The target is a PadR family transcriptional regulator from Ignisphaera aggregans.

Target sequence: MARKAKYSWLRNLILAILATGSDIHGYIIYKKIENVVGEKWKPSIGTFYRVLVKLREEGLIECYRQNRRNICRITDKGIDYILSNIASHLPKFIGILSEILSAYKQILNSKKMEMPLEIKVKLNRLIEVLSTENHKKFKNS

Starting antibody Fv, numbered sequentially along each chain: VH: QVQLQESGPGLVAPSQSLSITCTVSGFSLTRYDVNWVRQPPGKGLEWLGMIYKGGKTDYNSALKSRLSISKDNSKSQVFLKMNSLHTDDTARYYCARELLIPMNYWGQGTTVTVSS VL: DIVLTQSPASLSASVGETVTITCRASGNIDNELAWYQQKQGKSPQLLVYYADSLEDGVPSRFSGSGSGTQYSLKINSLQPDDFGSYYCQHLGDPPTFGGGTKLEIK

Predicted structure:
Amino acid sequence: MARKAKYSWLRNLILAILATGSDIHGYIIYKKIENVVGEKWKPSIGTFYRVLVKLREEGLIECYRQNRRNICRITDKGIDYILSNIASHLPKFIGILSEILSAYKQILNSKKMEMPLEIKVKLNRLIEVLSTENHKKFKNS
Amino acid sequence: QVQLQESGPGLVAPSQSLSITCTVSGFSLTRYDVNWVRQPPGKGLEWLGMIYKGGKTDYNSALKSRLSISKDNSKSQVFLKMNSLHTDDTARYYCARELLIPMNYWGQGTTVTVSS
Amino acid sequence: DIVLTQSPASLSASVGETVTITCRASGNIDNELAWYQQKQGKSPQLLVYYADSLEDGVPSRFSGSGSGTQYSLKINSLQPDDFGSYYCQHLGDPPTFGGGTKLEIK
Repeated sequence: MARKAKYSWLRNLILAILATGSDIHGYIIYKKIENVVGEKWKPSIGTFYRVLVKLREEGLIECYRQNRRNICRITDKGIDYILSNIASHLPKFIGILSEILSAYKQILNSKKMEMPLEIKVKLNRLIEVLSTENHKKFKNS
Repeated sequence: QVQLQESGPGLVAPSQSLSITCTVSGFSLTRYDVNWVRQPPGKGLEWLGMIYKGGKTDYNSALKSRLSISKDNSKSQVFLKMNSLHTDDTARYYCARELLIPMNYWGQGTTVTVSS
Repeated sequence: DIVLTQSPASLSASVGETVTITCRASGNIDNELAWYQQKQGKSPQLLVYYADSLEDGVPSRFSGSGSGTQYSLKINSLQPDDFGSYYCQHLGDPPTFGGGTKLEIK
């Protein structure tokens, strides 16, 4: 129960990475995860591969080996999972995040504190994503 | 249940060819890779090669000129052929399933003795 | 081409002891390493993959660790069933096995 909830973010992140790319080597997927969550909170490589196995067993991804490297892609079922499962929770998550960030910014301003650089970088990335997707043209393929 | 079982000739003369069949059950050869590994008596493990789920092969470079791996997906069989046998090819030969998780299912192995 | 050097080549230990087997790679392998146990007369069995992940059904007294070029398999509270040979394997291209470590009862 608690362990499955712990890995739900990892499942969702793997599917998102694969949905925005072509066939991707497992090590590159892992490095992309490390960049998102940081060195301190990244899963072990073994945990990562166990989650990949489960995603493949559920039909959400397919994998093959080329030159002894694991290469994976998202399936149509995986895309449907994003749309029906992950996306349905986005309104709640975004609402919660917005309220927390609003309070955090207000507190920092009142205490004359700077926002940590790590948080600024991730917020700038989020702003960039929202700015380039306002028209949703890239979803029609 | 996932199972692999090797079947080979037992005794083979030097300079002849070796053929071993790996028969699998509980999974499809179209969804998993299969490796071949051998072990000479009293010695360590040596990777020989593999066949990918899509049919492509890869070989130990030192043995590549003598090895051929193929499969028949409909019969659930993987084949190892080795030419120009030497007495040093005496070993127990294994097949093992792999994808994402390394070789986690092995056959029992079959012993091949190369002797005159 | 990665060469794996296992040490020790053989080891005698008593039931209840804790033992550590090492595997050194000739270059960085980024945790792409597995550990296998082989009991006499039996097929190899996967214990640990990607340096530190236990295969299903492997007792928790086994643990893997390491990074870069240096890796270890630790067996806590050695049991009679643990005696046999242990092999490390590089998971990259080409896949290579270490020379093995024979663990014998003292």

All structures and binding effects described here are computed, not measured.

The first mutant carries heavy-chain K53→L, in CDR-H2. In the starting design, which serves as the reference, the lysine hydrogen-bonds to the backbone of target C63 and packs against target Y64. Predicted binding is greatly improved. Leucine gives up the hydrogen bond but keeps the Y64 contact, while heavy-chain Y52 and E98 gain packing against target R68 and R65, respectively. A nonpolar side chain probably suits the aromatic ring, and shedding a positive charge may help near so many target arginines. This mutant becomes the reference.

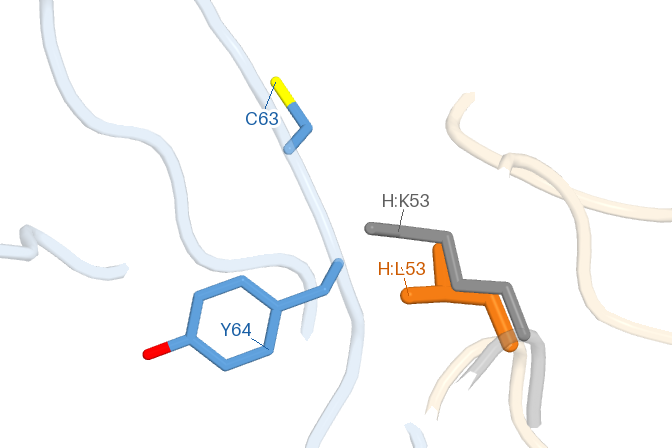
Heavy-chain K53→L beside target C63 and Y64, with the old side chain in gray, the new one in orange and target residues in blue. Dashes in these pictures mark polar contacts in a single prediction; a bond that most other predictions lack is treated as absent in the text.

Light-chain N31→Q lengthens a CDR-L1 amide that only grazes target I45. The mutation is predicted to be neutral and is not kept. Glutamine makes the same marginal contact, suggesting that neither amide contributes much.

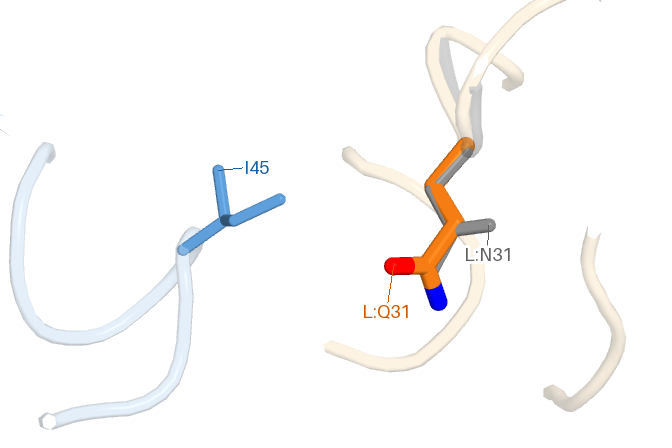
Light-chain N31→Q near target I45.

Heavy-chain D33, in CDR-H1, forms a salt bridge with target R65. The mutation D33→G is predicted to destabilize the complex severely. The mutant cannot be placed on the target with confidence, so its contacts are uncertain. Loss of the charge pair is a likely cause, although glycine may also loosen the loop. Aspartate is retained.

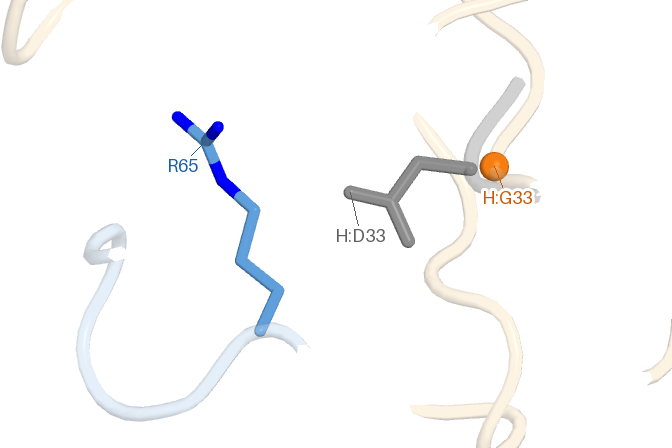
Heavy-chain D33→G with target R65.

Heavy-chain L100→A shortens a CDR-H3 residue that nestles among target Y49, L52, V53, C63 and N70 and makes a backbone hydrogen bond to N70. Predicted binding is sharply reduced. Alanine reaches only L52 and V53, and the binding pose shifts: heavy-chain R31 leaves target R56, heavy-chain D33 pairs with that arginine, and heavy-chain Y32 meets target E57. Leucine appears to anchor the antibody by filling a largely hydrophobic pocket that a methyl group cannot fill, and it stays in the reference.

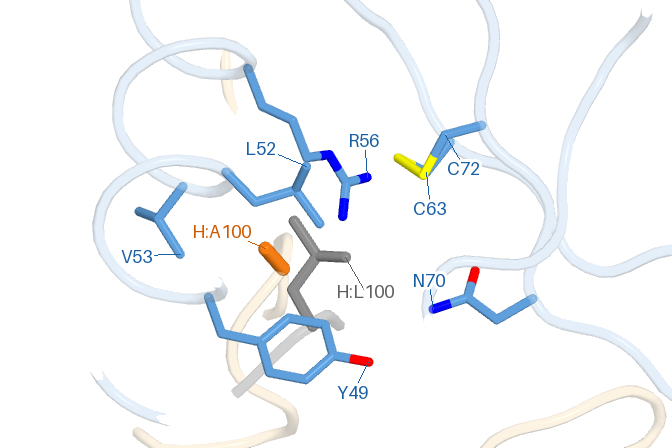
Heavy-chain L100→A among target Y49, L52, V53, R56, C63, N70 and C72.

The next mutant, heavy-chain L53→E, puts an acid in place of the leucine that rests on target Y64. It is predicted to be strongly deleterious and is discarded. Glutamate hardly reaches Y64 or target R65, and heavy-chain L99 loses contact with target C63, although heavy-chain D33 gains packing against R65. Since leucine outperforms both lysine and glutamate in the predictions, this position seems to reward nonpolar packing more than either charge.

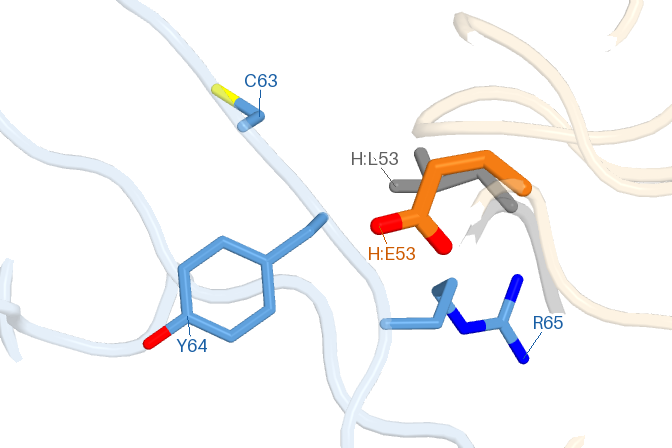
Heavy-chain L53→E with target C63, Y64 and R65.

Heavy-chain Y52→W enlarges a CDR-H2 residue that packs against target R65 and R68 and hydrogen-bonds to the backbone of target N67 and R68. A large reduction in binding is predicted. Tryptophan touches R65 and target Q66 but makes neither hydrogen bond. R68 also loses its hydrogen bond to heavy-chain N35 and its salt bridge to heavy-chain E98. The bulkier ring, lacking a hydroxyl, probably cannot hold this target loop in the same arrangement. The reference keeps tyrosine.

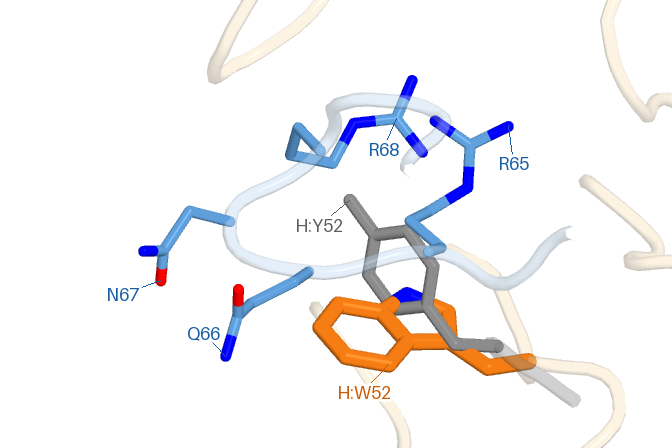
Heavy-chain Y52→W beside target R65, Q66, N67 and R68.

Heavy-chain Y52→Q replaces the same tyrosine, with its two arginine contacts and its bonds to the target backbone, by a flexible amide. This mutation is predicted to destabilize the complex markedly and is set aside. Glutamine packs only against target R65, and the bonds from heavy-chain N35 and E98 to target R68 again disappear. The ability to hydrogen-bond seems insufficient without the reach and flat surface of the ring.

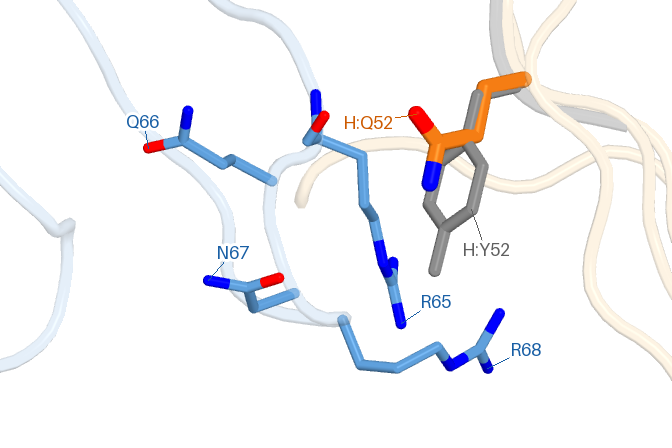
Heavy-chain Y52→Q beside target R65, Q66, N67 and R68.

In CDR-L2, light-chain S53→G removes a small side chain that lies against target G46 and hydrogen-bonds to its backbone. Predicted binding is essentially unchanged, and serine is kept. Glycine scarcely touches G46, while light-chain Y50 gains a hydrogen bond to target N70. Either the serine contact is worth little or the new bond offsets its loss.

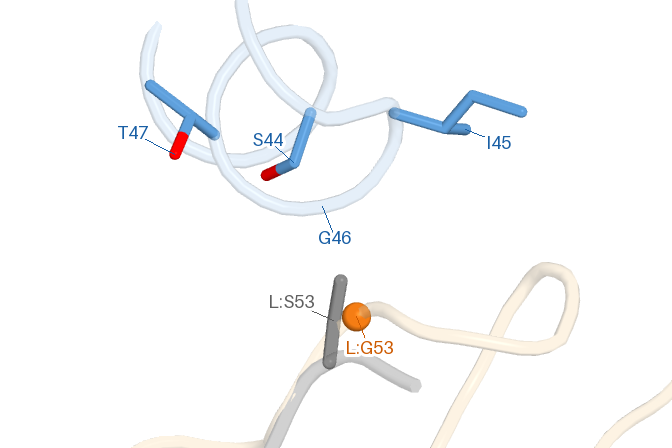
Light-chain S53→G near target S44, I45, G46 and T47.

Light-chain D56, also in CDR-L2, forms a salt bridge with target R50. The mutation D56→Y is predicted to be neutral and is not adopted. Tyrosine packs against the same arginine, so a ring contact may roughly compensate for the charge pair, which could be a minor one to begin with.

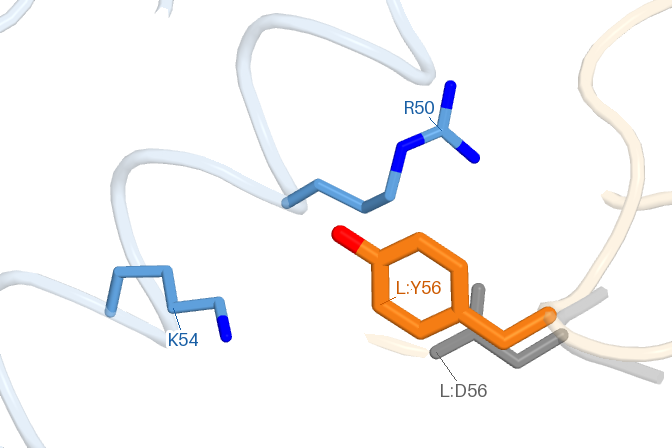
Light-chain D56→Y with target R50 and K54.

Light-chain P95→Y alters a CDR-L3 proline that packs against target R68. This mutant is predicted to destabilize the complex. Tyrosine keeps that contact and adds a hydrogen bond to target R65, and R68 gains salt bridges with heavy-chain D58 and light-chain D93. However, R68 parts from heavy-chain N35 and M50, and heavy-chain E98 no longer packs against R65. The larger residue seems to move R68 into a less favorable setting despite the added polar contacts. Proline remains.

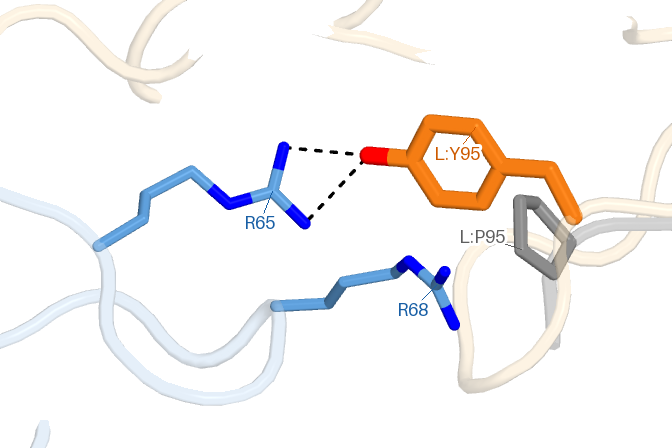
Light-chain P95→Y with target R65 and R68.

Heavy-chain Y32→E introduces an acid into CDR-H1 where tyrosine hydrogen-bonds to target R56. Predicted binding is reduced, and the reference stands. Glutamate does form a salt bridge with R56, but heavy-chain L99 loses its contact with target C63. The tyrosine ring may help support the neighboring CDR-H3 loop in a way that a charge pair cannot.

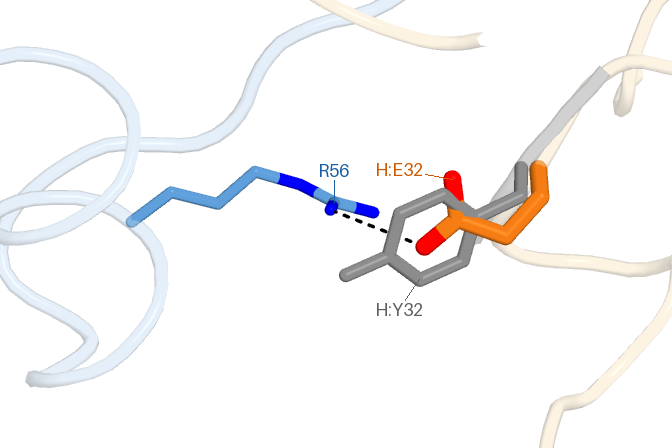
Heavy-chain Y32→E with target R56.

Heavy-chain Y52→E places a negative charge where the tyrosine lies against target R65 and R68 and bonds to the loop backbone. The mutation is predicted to be highly deleterious and is dropped. Glutamate only brushes R65, and R68 loses contact with heavy-chain N35 and M50. As with tryptophan and glutamine, the interactions around R68 unravel, suggesting that the site needs the shape and hydroxyl of tyrosine together.

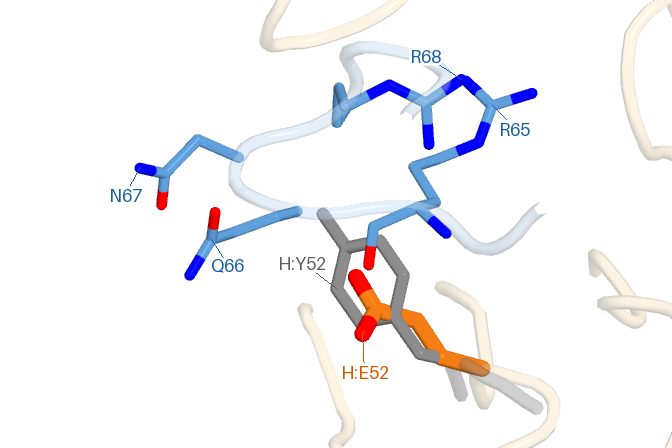
Heavy-chain Y52→E beside target R65, Q66, N67 and R68.

Heavy-chain I101, in CDR-H3, packs against Y49 and V53 on a target helix. With I101→Y, predicted binding is greatly reduced. The modelled pose is too uncertain for new contacts to be assigned. One possibility is that the long, rigid tyrosine does not fit the space against the helix. The mutation is not carried forward.

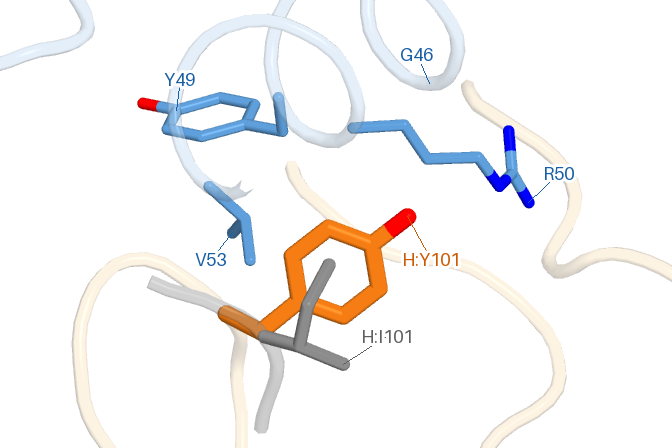
Heavy-chain I101→Y near target G46, Y49, R50 and V53.

Heavy-chain R31→Y changes a CDR-H1 residue that forms a salt bridge with target E62. The arginine also packs against target R56 and bonds to it through the backbone, which brings two positive charges close together. The mutation is predicted to be deleterious. Tyrosine keeps only the backbone hydrogen bond, and farther away target R68 loses its bonds to heavy-chain N35 and E98. The salt bridge and packing apparently outweigh any repulsion from R56, and arginine is retained.

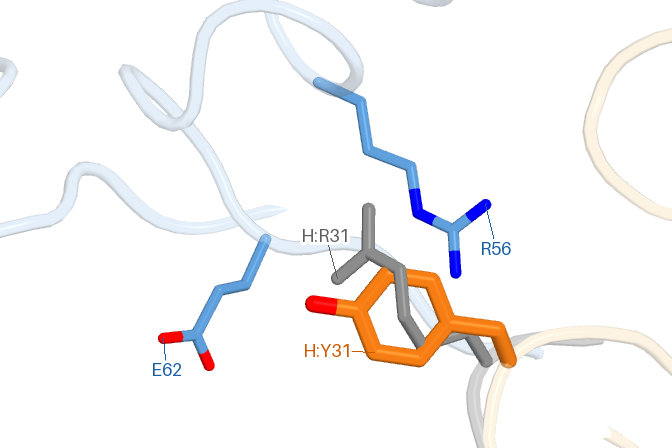
Heavy-chain R31→Y with target R56 and E62.

Heavy-chain L99→F enlarges a CDR-H3 residue that touches target R56, C63 and Y64. The complex is predicted to be strongly destabilized, so leucine stays. Phenylalanine keeps R56 and C63 and trades Y64 for target R65 and N70. Meanwhile heavy-chain N35 and Y52 lose hydrogen bonds to target R68, and heavy-chain E98 loses packing against R65. The ring probably crowds the two arginines, disturbing more than it adds.

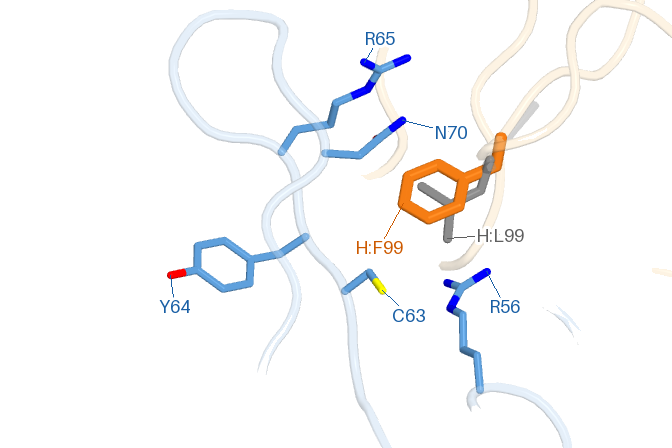
Heavy-chain L99→F among target R56, C63, Y64, R65 and N70.

Heavy-chain I101→L moves the branch point of the side chain that rests on target Y49 and V53. The mutation is predicted to be beneficial. Leucine touches the same two residues, and light-chain Y50 gains packing against target G46. These contacts explain little, but leucine may let the helix settle more snugly while avoiding the bulk of tyrosine. This mutant, which also carries heavy-chain K53→L, becomes the reference.

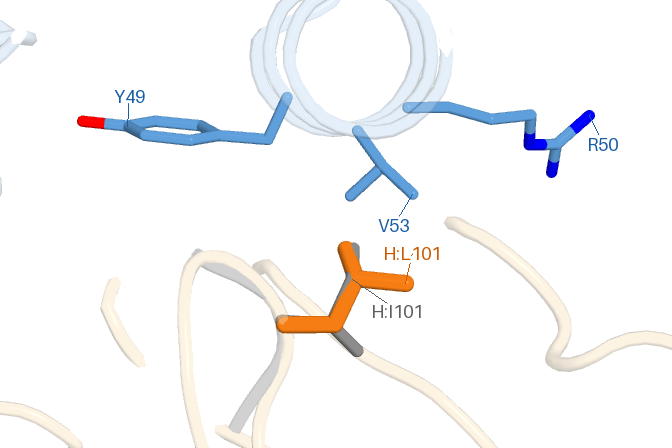
Heavy-chain I101→L with target Y49, R50 and V53.

Light-chain D93→N removes the charge from a CDR-L3 residue that packs against target R68 without forming a salt bridge. Predicted binding is improved. Asparagine keeps the R68 contact and also packs against and hydrogen-bonds to target N67, while heavy-chain L100 regains a backbone hydrogen bond to target N70. An amide can donate hydrogen bonds as well as accept them, which may make it a better partner for N67 than a carboxylate. The mutation joins the reference.

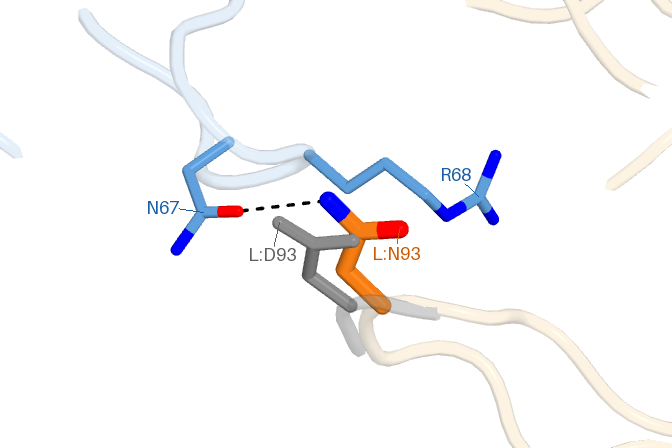
Light-chain D93→N with target N67 and R68.

The best design overall combines heavy-chain K53→L and I101→L with light-chain D93→N. Its interface is modelled with confidence, and its predicted binding is greatly improved over that of the starting design.

Final sequence: VH: QVQLQESGPGLVAPSQSLSITCTVSGFSLTRYDVNWVRQPPGKGLEWLGMIYLGGKTDYNSALKSRLSISKDNSKSQVFLKMNSLHTDDTARYYCARELLLPMNYWGQGTTVTVSS VL: DIVLTQSPASLSASVGETVTITCRASGNIDNELAWYQQKQGKSPQLLVYYADSLEDGVPSRFSGSGSGTQYSLKINSLQPDDFGSYYCQHLGNPPTFGGGTKLEIK

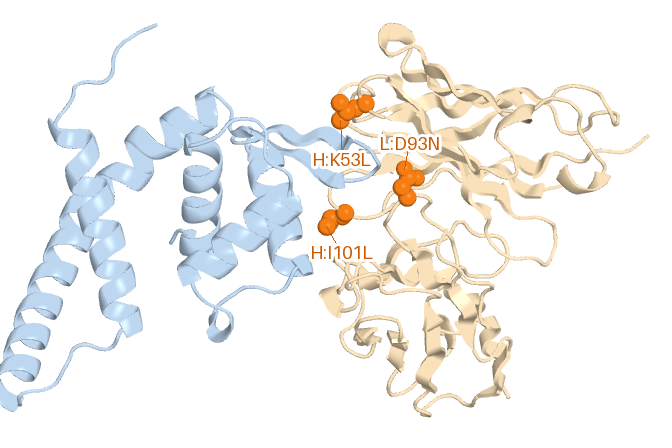
The final complex, with the target in pale blue, the antibody in pale orange and side chains that differ from the start as orange spheres.

Against this target, the predictions favor an aliphatic CDR-H3 core. Leucines at heavy-chain 99, 100 and 101 together cover target Y49, L52, V53, R56 and C63, and another at heavy-chain 53 lies on target Y64. Size appears to matter: alanine at 100 and the aromatic residues tried at 99 and 101 are to be avoided, as is charge at 53.

The predictions also favor preserving the network around target R65 and R68. It draws on the acids at heavy-chain 33 and 98, tyrosine at heavy-chain 52 and a compact proline at light-chain 95, with a neutral amide at light-chain 93 reaching target N67. Heavy-chain R31 and Y32 are preferred beside target E62 and R56, whereas light-chain 31, 53 and 56 tolerate the substitutions tried. Although the target surface is rich in arginine, none of the introduced acids improves predicted binding, and new contacts are best avoided when they disturb R68 or the hydrophobic core.